User: What is the target?

Model: It is a DNA-binding protein of the MmcQ/YjbR family.

User: And the site? Here are the sequences, each numbered sequentially along its chain.

Target: MDARAVQDLVLRLPGAEEHEGWAGQPAYKVRKKGFAYLSEDESTLFLKALREEQQAMIAENPEVYASWWESGRFGWLSIDLAGADDEEVAELITEAWRLNAPKYLIAQLEPE

Starting nanobody: EVQLVESGGGLVQAGGSLRLSCVASGIEDGLPLMAWYRQPPGNERDWVATIDPEGTYYADSVKGRFTVSRDNAKNTLYLQMNSLEPEDTATYYCWDPLDDIWGQGTLVTVSS

Predicted starting complex, target first:
Amino acid sequence: MDARAVQDLVLRLPGAEEHEGWAGQPAYKVRKKGFAYLSEDESTLFLKALREEQQAMIAENPEVYASWWESGRFGWLSIDLAGADDEEVAELITEAWRLNAPKYLIAQLEPE
Amino acid sequence: EVQLVESGGGLVQAGGSLRLSCVASGIEDGLPLMAWYRQPPGNERDWVATIDPEGTYYADSVKGRFTVSRDNAKNTLYLQMNSLEPEDTATYYCWDPLDDIWGQGTLVTVSS
């Protein structure tokens, strides 16, 4: 998956917005809180994740997934986009958004 | 809510060194991306340095003289400034781009 595919997927999520980071690289927010951003060269995606999910992904494929932050309930997962499975990355992006999204936006994605 | 507080500014002679700190509080999600900006008197804020999971990044004007680092256990961002020059005189701010939160700033004055 490349940076454009990430952008396309994120912007289909309810309430998700693209913002420019410190060097112009894309950062993604919902309800004014960041859940994803791209490295400056756009080869790596960083996602908010629950610690248990982060640990599971790293254990499964440490060549693609790494941990950046492990304090508290949440962490940040780093993903090598060239090596990652596209469907898996798409699920991870959706989960990162869900961690920040209010219930009414989650309901728009997951109808009853 | 996230709060950022800078400290360590002061008056220093050209050629000297100074270390700035930025302490983050109210953090539940971690701070994977943090940056230093500076505002010289009468000018706009300029980017100085950034740290993210992949490394550190510097404006050309400070490369080789400034080093950004962090202590994740203390939620603290540092800026080590060496070989200071009068043009480094500014109020220095730390920034959390994912939450769009700025510190109050710490003044650095470099005299000749």

Model: The site is mostly strands, with target aromatics Y37, F46, W68, W69, F74 and W76, lysines K29, K33 and K48, and loops bearing W22 and K32. Structures and outcomes here all come from computation, not from measured affinities. Each trial is compared with the template, the best design so far.

User: What does the swap P53→K do in the binder's CDR2?

Model: The starting design has no reliable pose, so the proline has no contacts to describe. Predicted affinity rises sharply, making this the template. The lysine lies against target F46, W68 and S78, its long chain perhaps reaching surface that proline cannot in this setting.

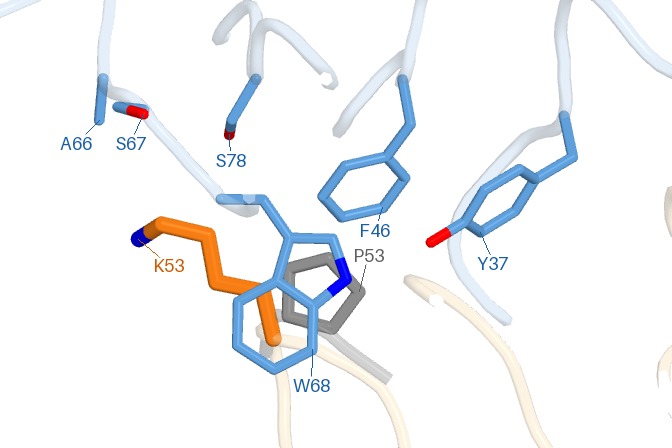
P53→K near target F46, W68 and S78, with the old side chain gray, the new one orange and target residues blue. Throughout, dashed lines are the polar contacts of just the one model drawn; a bond that most other predictions lack is treated as absent in the text.

User: What about D29→T in CDR1?

Model: The aspartate forms a salt bridge with target K48 and a backbone hydrogen bond to target W76. Predicted binding is greatly reduced. No dependable pose remains, suggesting this template needs the charge pair.

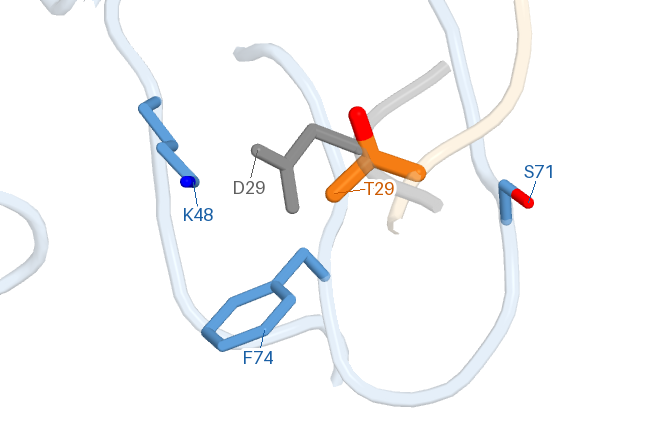
D29→T with target K48, S71 and F74.

User: And L98→F in CDR3?

Model: The leucine sits against target G34, Y37 and W76, hydrogen-bonding to G34 backbone to backbone. The swap is predicted to be strongly deleterious. Placement becomes uncertain; the larger ring may not fit with these binder neighbors.

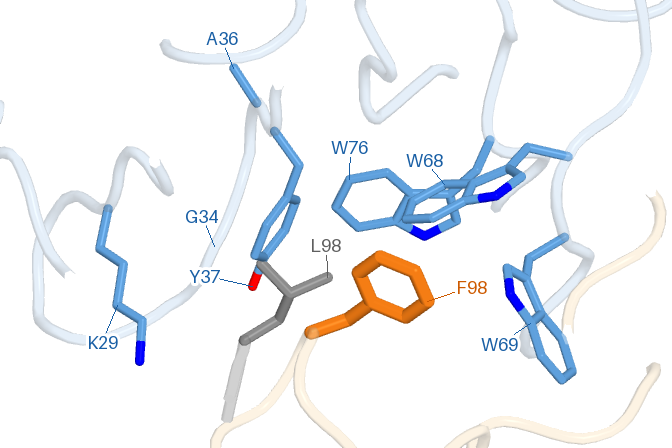
L98→F with target G34, Y37 and W76.

User: Suppose we pair K53→P/L98→F?

Model: The lysine touches target F46, W68 and S78, and the leucine G34, Y37 and W76. Predicted affinity falls steeply, with no settled pose. This is just the starting design plus F98, so the ring does not rescue it.

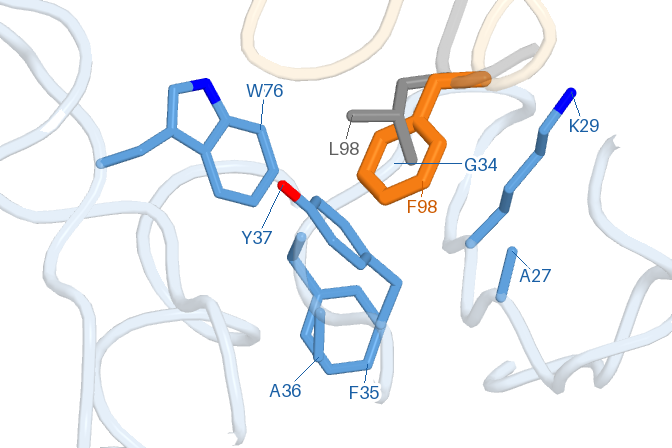
L98→F with target G34, Y37 and W76.

User: How does D29→E/E54→P/P97→K fare?

Model: Binder D29 pairs with target K48, and E54 in CDR2 touches target F46. P97 in CDR3 meets target G21 and bonds through its backbone to target K29. The set is expected to reduce affinity greatly, leaving the docking unresolved. A lysine near target K29 could be repelled, but no swap is isolated.

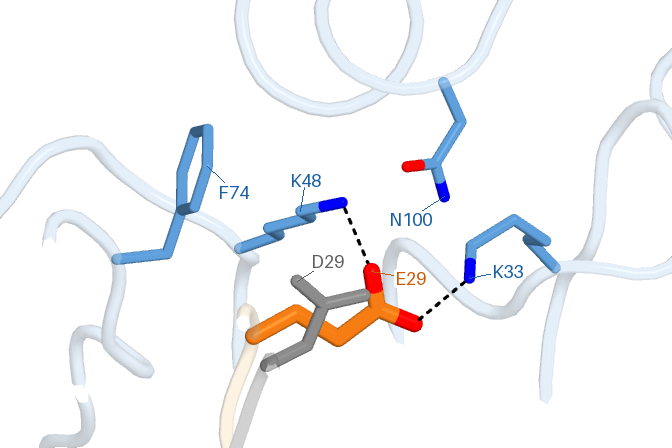
D29→E with target K33, K48 and F74.

User: What happens with P32→A in CDR1?

Model: This proline nestles among target Y37, W68 and W76, with a backbone hydrogen bond to W68. Predicted binding is much reduced, and no clear pose emerges. Alanine probably offers those rings less surface and loosens the loop.

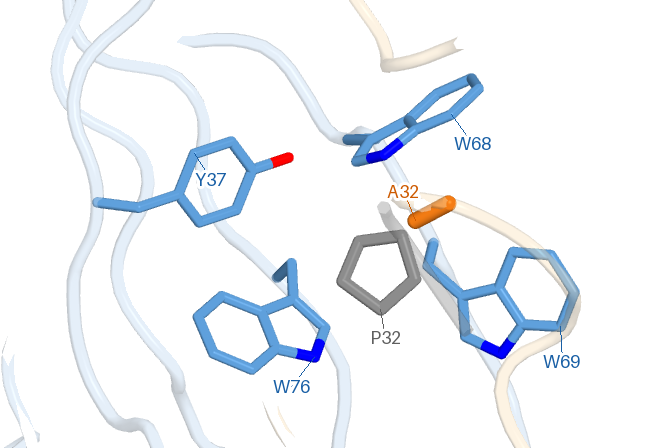
P32→A laid onto the earlier design's pose, with target Y37, W68, W69 and W76.

User: And D29→N/L33→D/Y57→F?

Model: Besides the salt bridge from D29 to target K48, this involves CDR1's L33, against target W22 and Y37, and CDR2's Y57, against target E40. Predicted affinity falls a long way, and the pose is uncertain. Losing the charge pair or putting an acid among aromatics could each explain it.

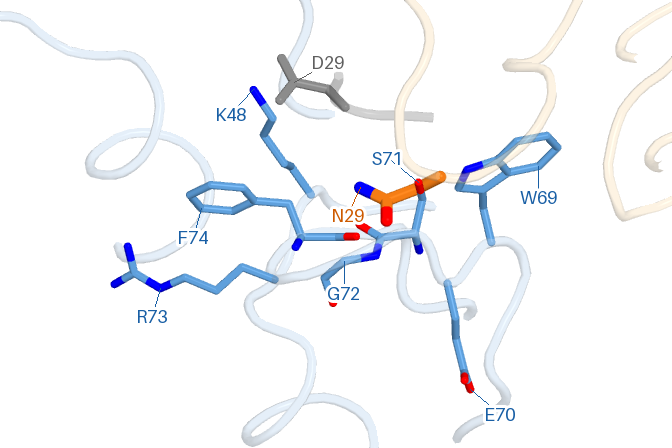
D29→N laid onto the earlier design's pose, with target K48, S71 and F74.

User: What of P32→A/D100→S?

Model: The proline contacts target Y37, W68 and W76, while D100 in CDR3 only grazes target K29. The pair is predicted to be highly deleterious. It lacks a credible pose, as P32→A alone does, so it says little about serine.

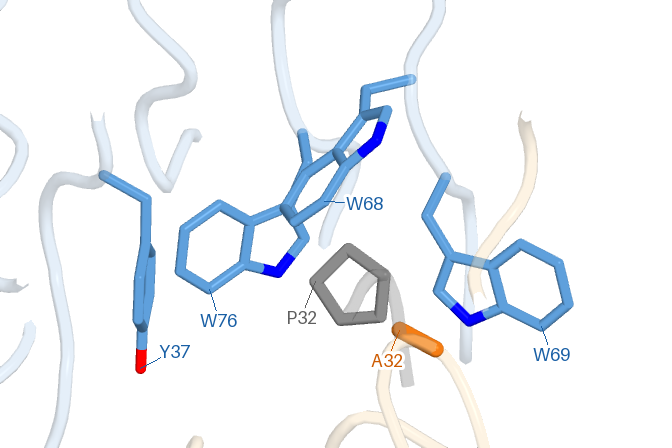
P32→A with target Y37, W68, W69 and W76.

User: How about D29→T/P97→F/L98→F?

Model: The old residues hold target K48, G21 and K29, and the G34, Y37 and W76 patch, respectively. Predicted binding is improved, and this becomes the template. T29 touches target K48, F74 and W76; F97 covers target W22, A27 and K29; F98 adds target W68. Their backbone hydrogen bonds persist, and binder E28 gains one to target F74, though P32 loses its bond to target W68. Since D29→T and L98→F each hurt alone, F97 may reseat the loops to suit them, but it is untested by itself.

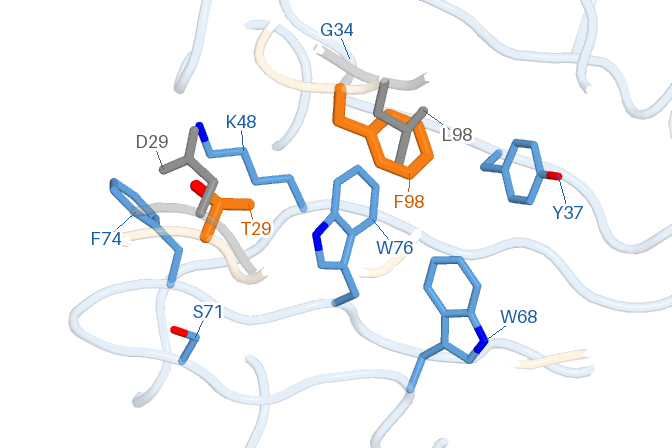
L98→F and D29→T with target G34, Y37, K48, W68, F74 and W76.

User: What does D100→S do alone?

Model: The aspartate now rests against target K32. Predicted binding is essentially unchanged, so the template stays. Serine hydrogen-bonds to target K29 and the backbone of target K32, but binder E28 loses its hold on target F74. Gains and losses may cancel.

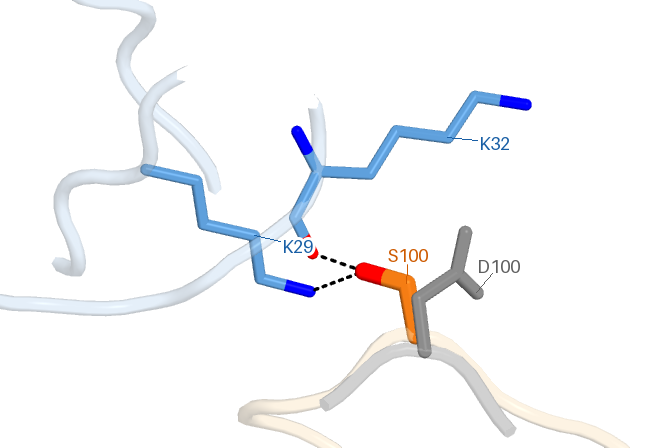
D100→S with target K29 and K32.

User: And P32→A on this template?

Model: Here the proline touches target W68, W69 and W76. Predicted affinity drops markedly. Alanine keeps only W69, and backbone bonds from binder E28 and T29 to the target disappear, suggesting that proline both fills the tryptophan cluster and shapes CDR1.

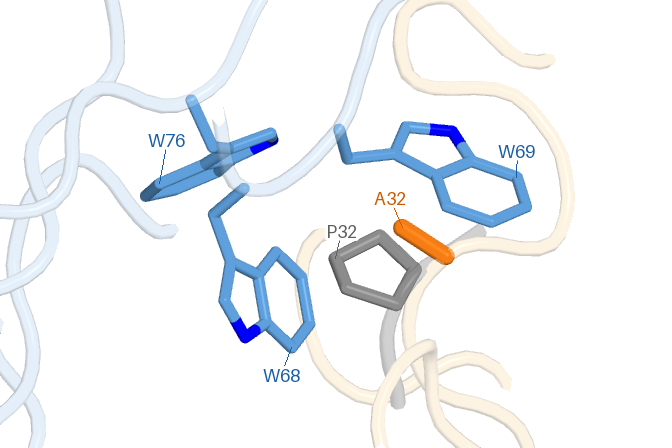
P32→A with target W68, W69 and W76.

User: What about K53→P/D100→S?

Model: The lysine now touches target W68 and bonds to its backbone; the aspartate lies against target K32. The pair is expected to enhance affinity and becomes the template. P53 meets target W68 and W69, and S100 again bonds to target K29 and K32. Binder E54 gains a hydrogen bond to target W68, and D99 a salt bridge with target K33. Serine alone is neutral, so proline probably tips the balance, its ring suiting the tryptophans in this remodelled interface.

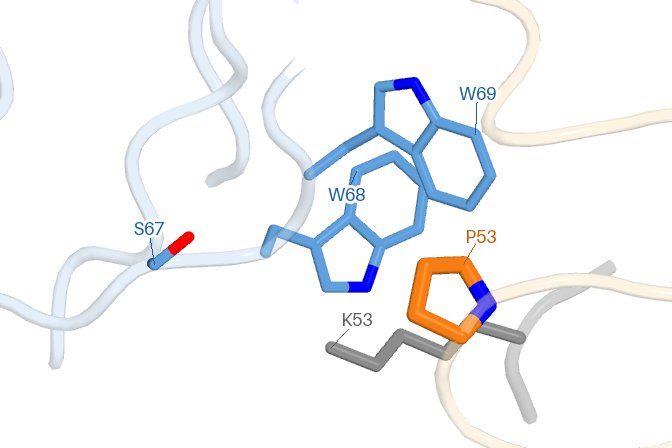
K53→P with target S67, W68 and W69.

User: How does T29→Y/F97→Y turn out?

Model: The threonine touches target K48 and F74; the phenylalanine spans target E20, G21, A27, K29 and Y37. Predicted binding is reduced substantially. Y29 loses K48, while Y97 shifts to target G21 and W22, bonding to W22's backbone and retaining the backbone bond to K29. Extra bulk may displace either residue; their effects cannot be separated.

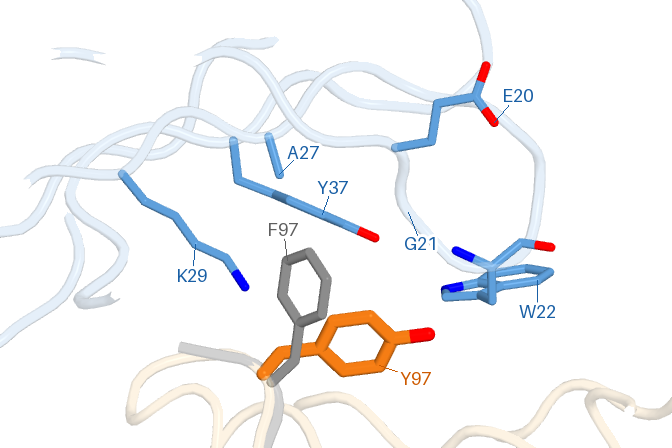
F97→Y with target E20, G21, W22, A27, K29 and Y37.

User: And D52→A in CDR2?

Model: The aspartate leans on target W68. This is predicted to be very deleterious. Alanine makes no lasting target contact, and binder F97 loses target Y37. The aspartate may also brace its loop, though the contacts do not establish that.

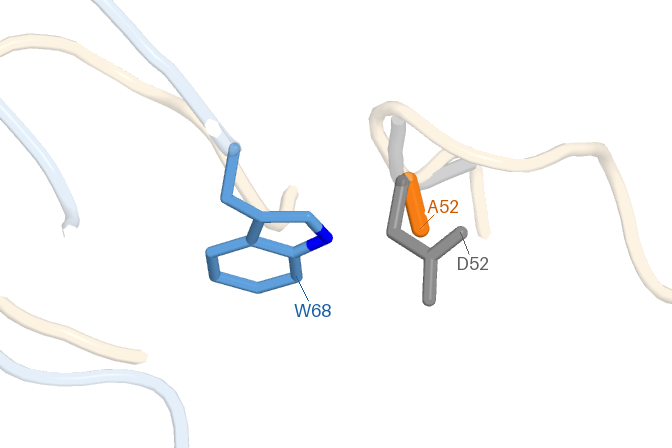
D52→A with target W68.

User: What does E28→D/F97→A do?

Model: E28 in CDR1 only brushes target S71, R73 and F74, whereas F97 lies across target E20, G21, A27, K29 and Y37. Predicted affinity falls heavily, without a trustworthy pose. Removing the ring is the likelier cause, though it is not isolated.

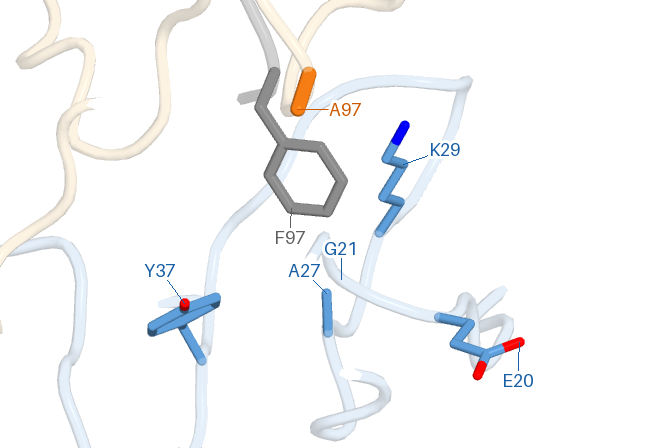
F97→A with target E20, G21, A27, K29 and Y37.

User: What about P32→D?

Model: The proline still sits among target W68, W69 and W76. The swap is expected to reduce affinity severely. The binder finds no definite position; like alanine, aspartate lacks the rigid ring, and burying its charge would be costly.

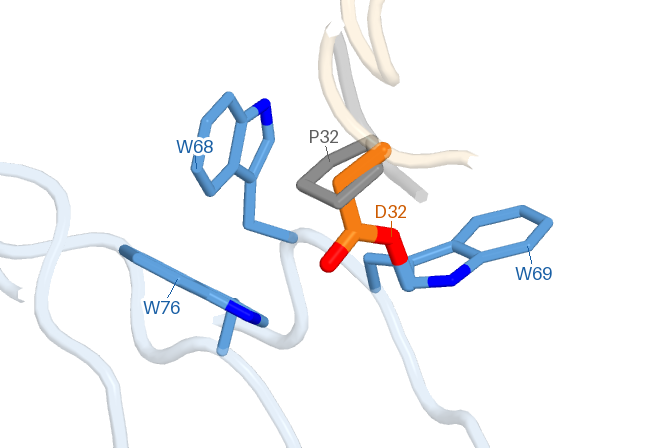
P32→D with target W68, W69 and W76.

User: And F97→I?

Model: The ring contacts target E20, G21, A27, K29 and Y37. Predicted binding is far weaker, with no convincing pose. Isoleucine is also hydrophobic, so the ring's flat shape and reach seem to matter.

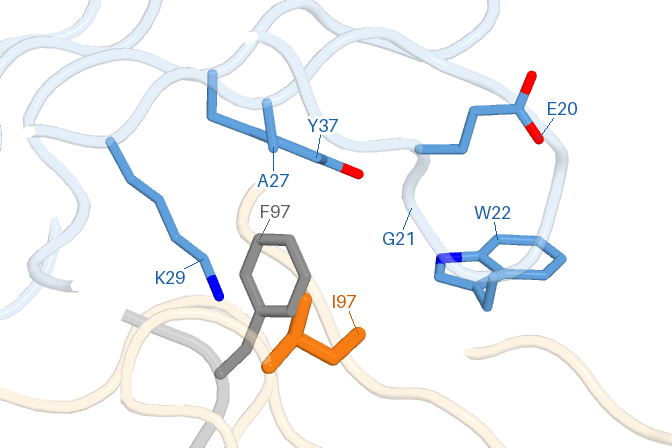
F97→I with target E20, G21, W22, A27, K29 and Y37.

User: Which design is best overall?

Model: The one carrying D29→T/P97→F/L98→F/D100→S, with proline restored at binder position 53. Its modelled interface is confident, and predicted binding is greatly improved over the start.

Its sequence is: EVQLVESGGGLVQAGGSLRLSCVASGIETGLPLMAWYRQPPGNERDWVATIDPEGTYYADSVKGRFTVSRDNAKNTLYLQMNSLEPEDTATYYCWDFFDSIWGQGTLVTVSS

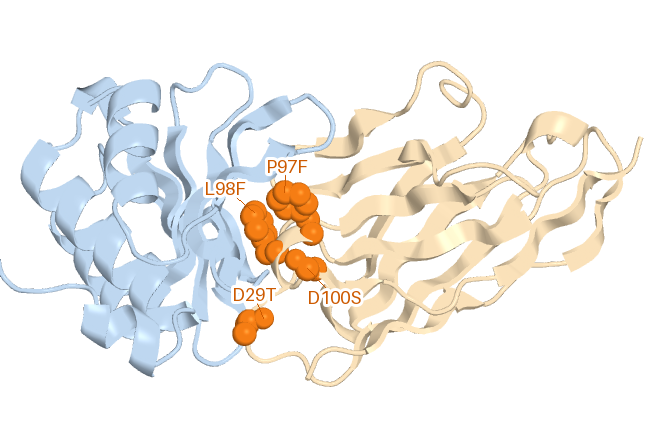
The whole final complex, with the target pale blue, the binder pale orange and side chains that differ from the start as orange spheres.

User: So what does this target want from a binder?

Model: The predictions favor rings against its aromatic face. Binder P32 fits target W68, W69 and W76, with D52 and P53 also against W68. Binder F97 spans the surface from target G21 to Y37, and F98 lies on Y37, W68 and W76, both anchored by backbone hydrogen bonds. Polar residues suit the edge: binder T29 by target K48, D99 by target K33, and S100 by target K29 and K32.

They disfavor alanine or aspartate at binder position 32, alanine at 52 and isoleucine at 97. Tyrosine at 29 and lysine, tyrosine or alanine at 97 are also suspect, though seen only in combinations. Context matters too: T29 and F98 are favored only together with F97, and P53 only once those three are in place alongside S100.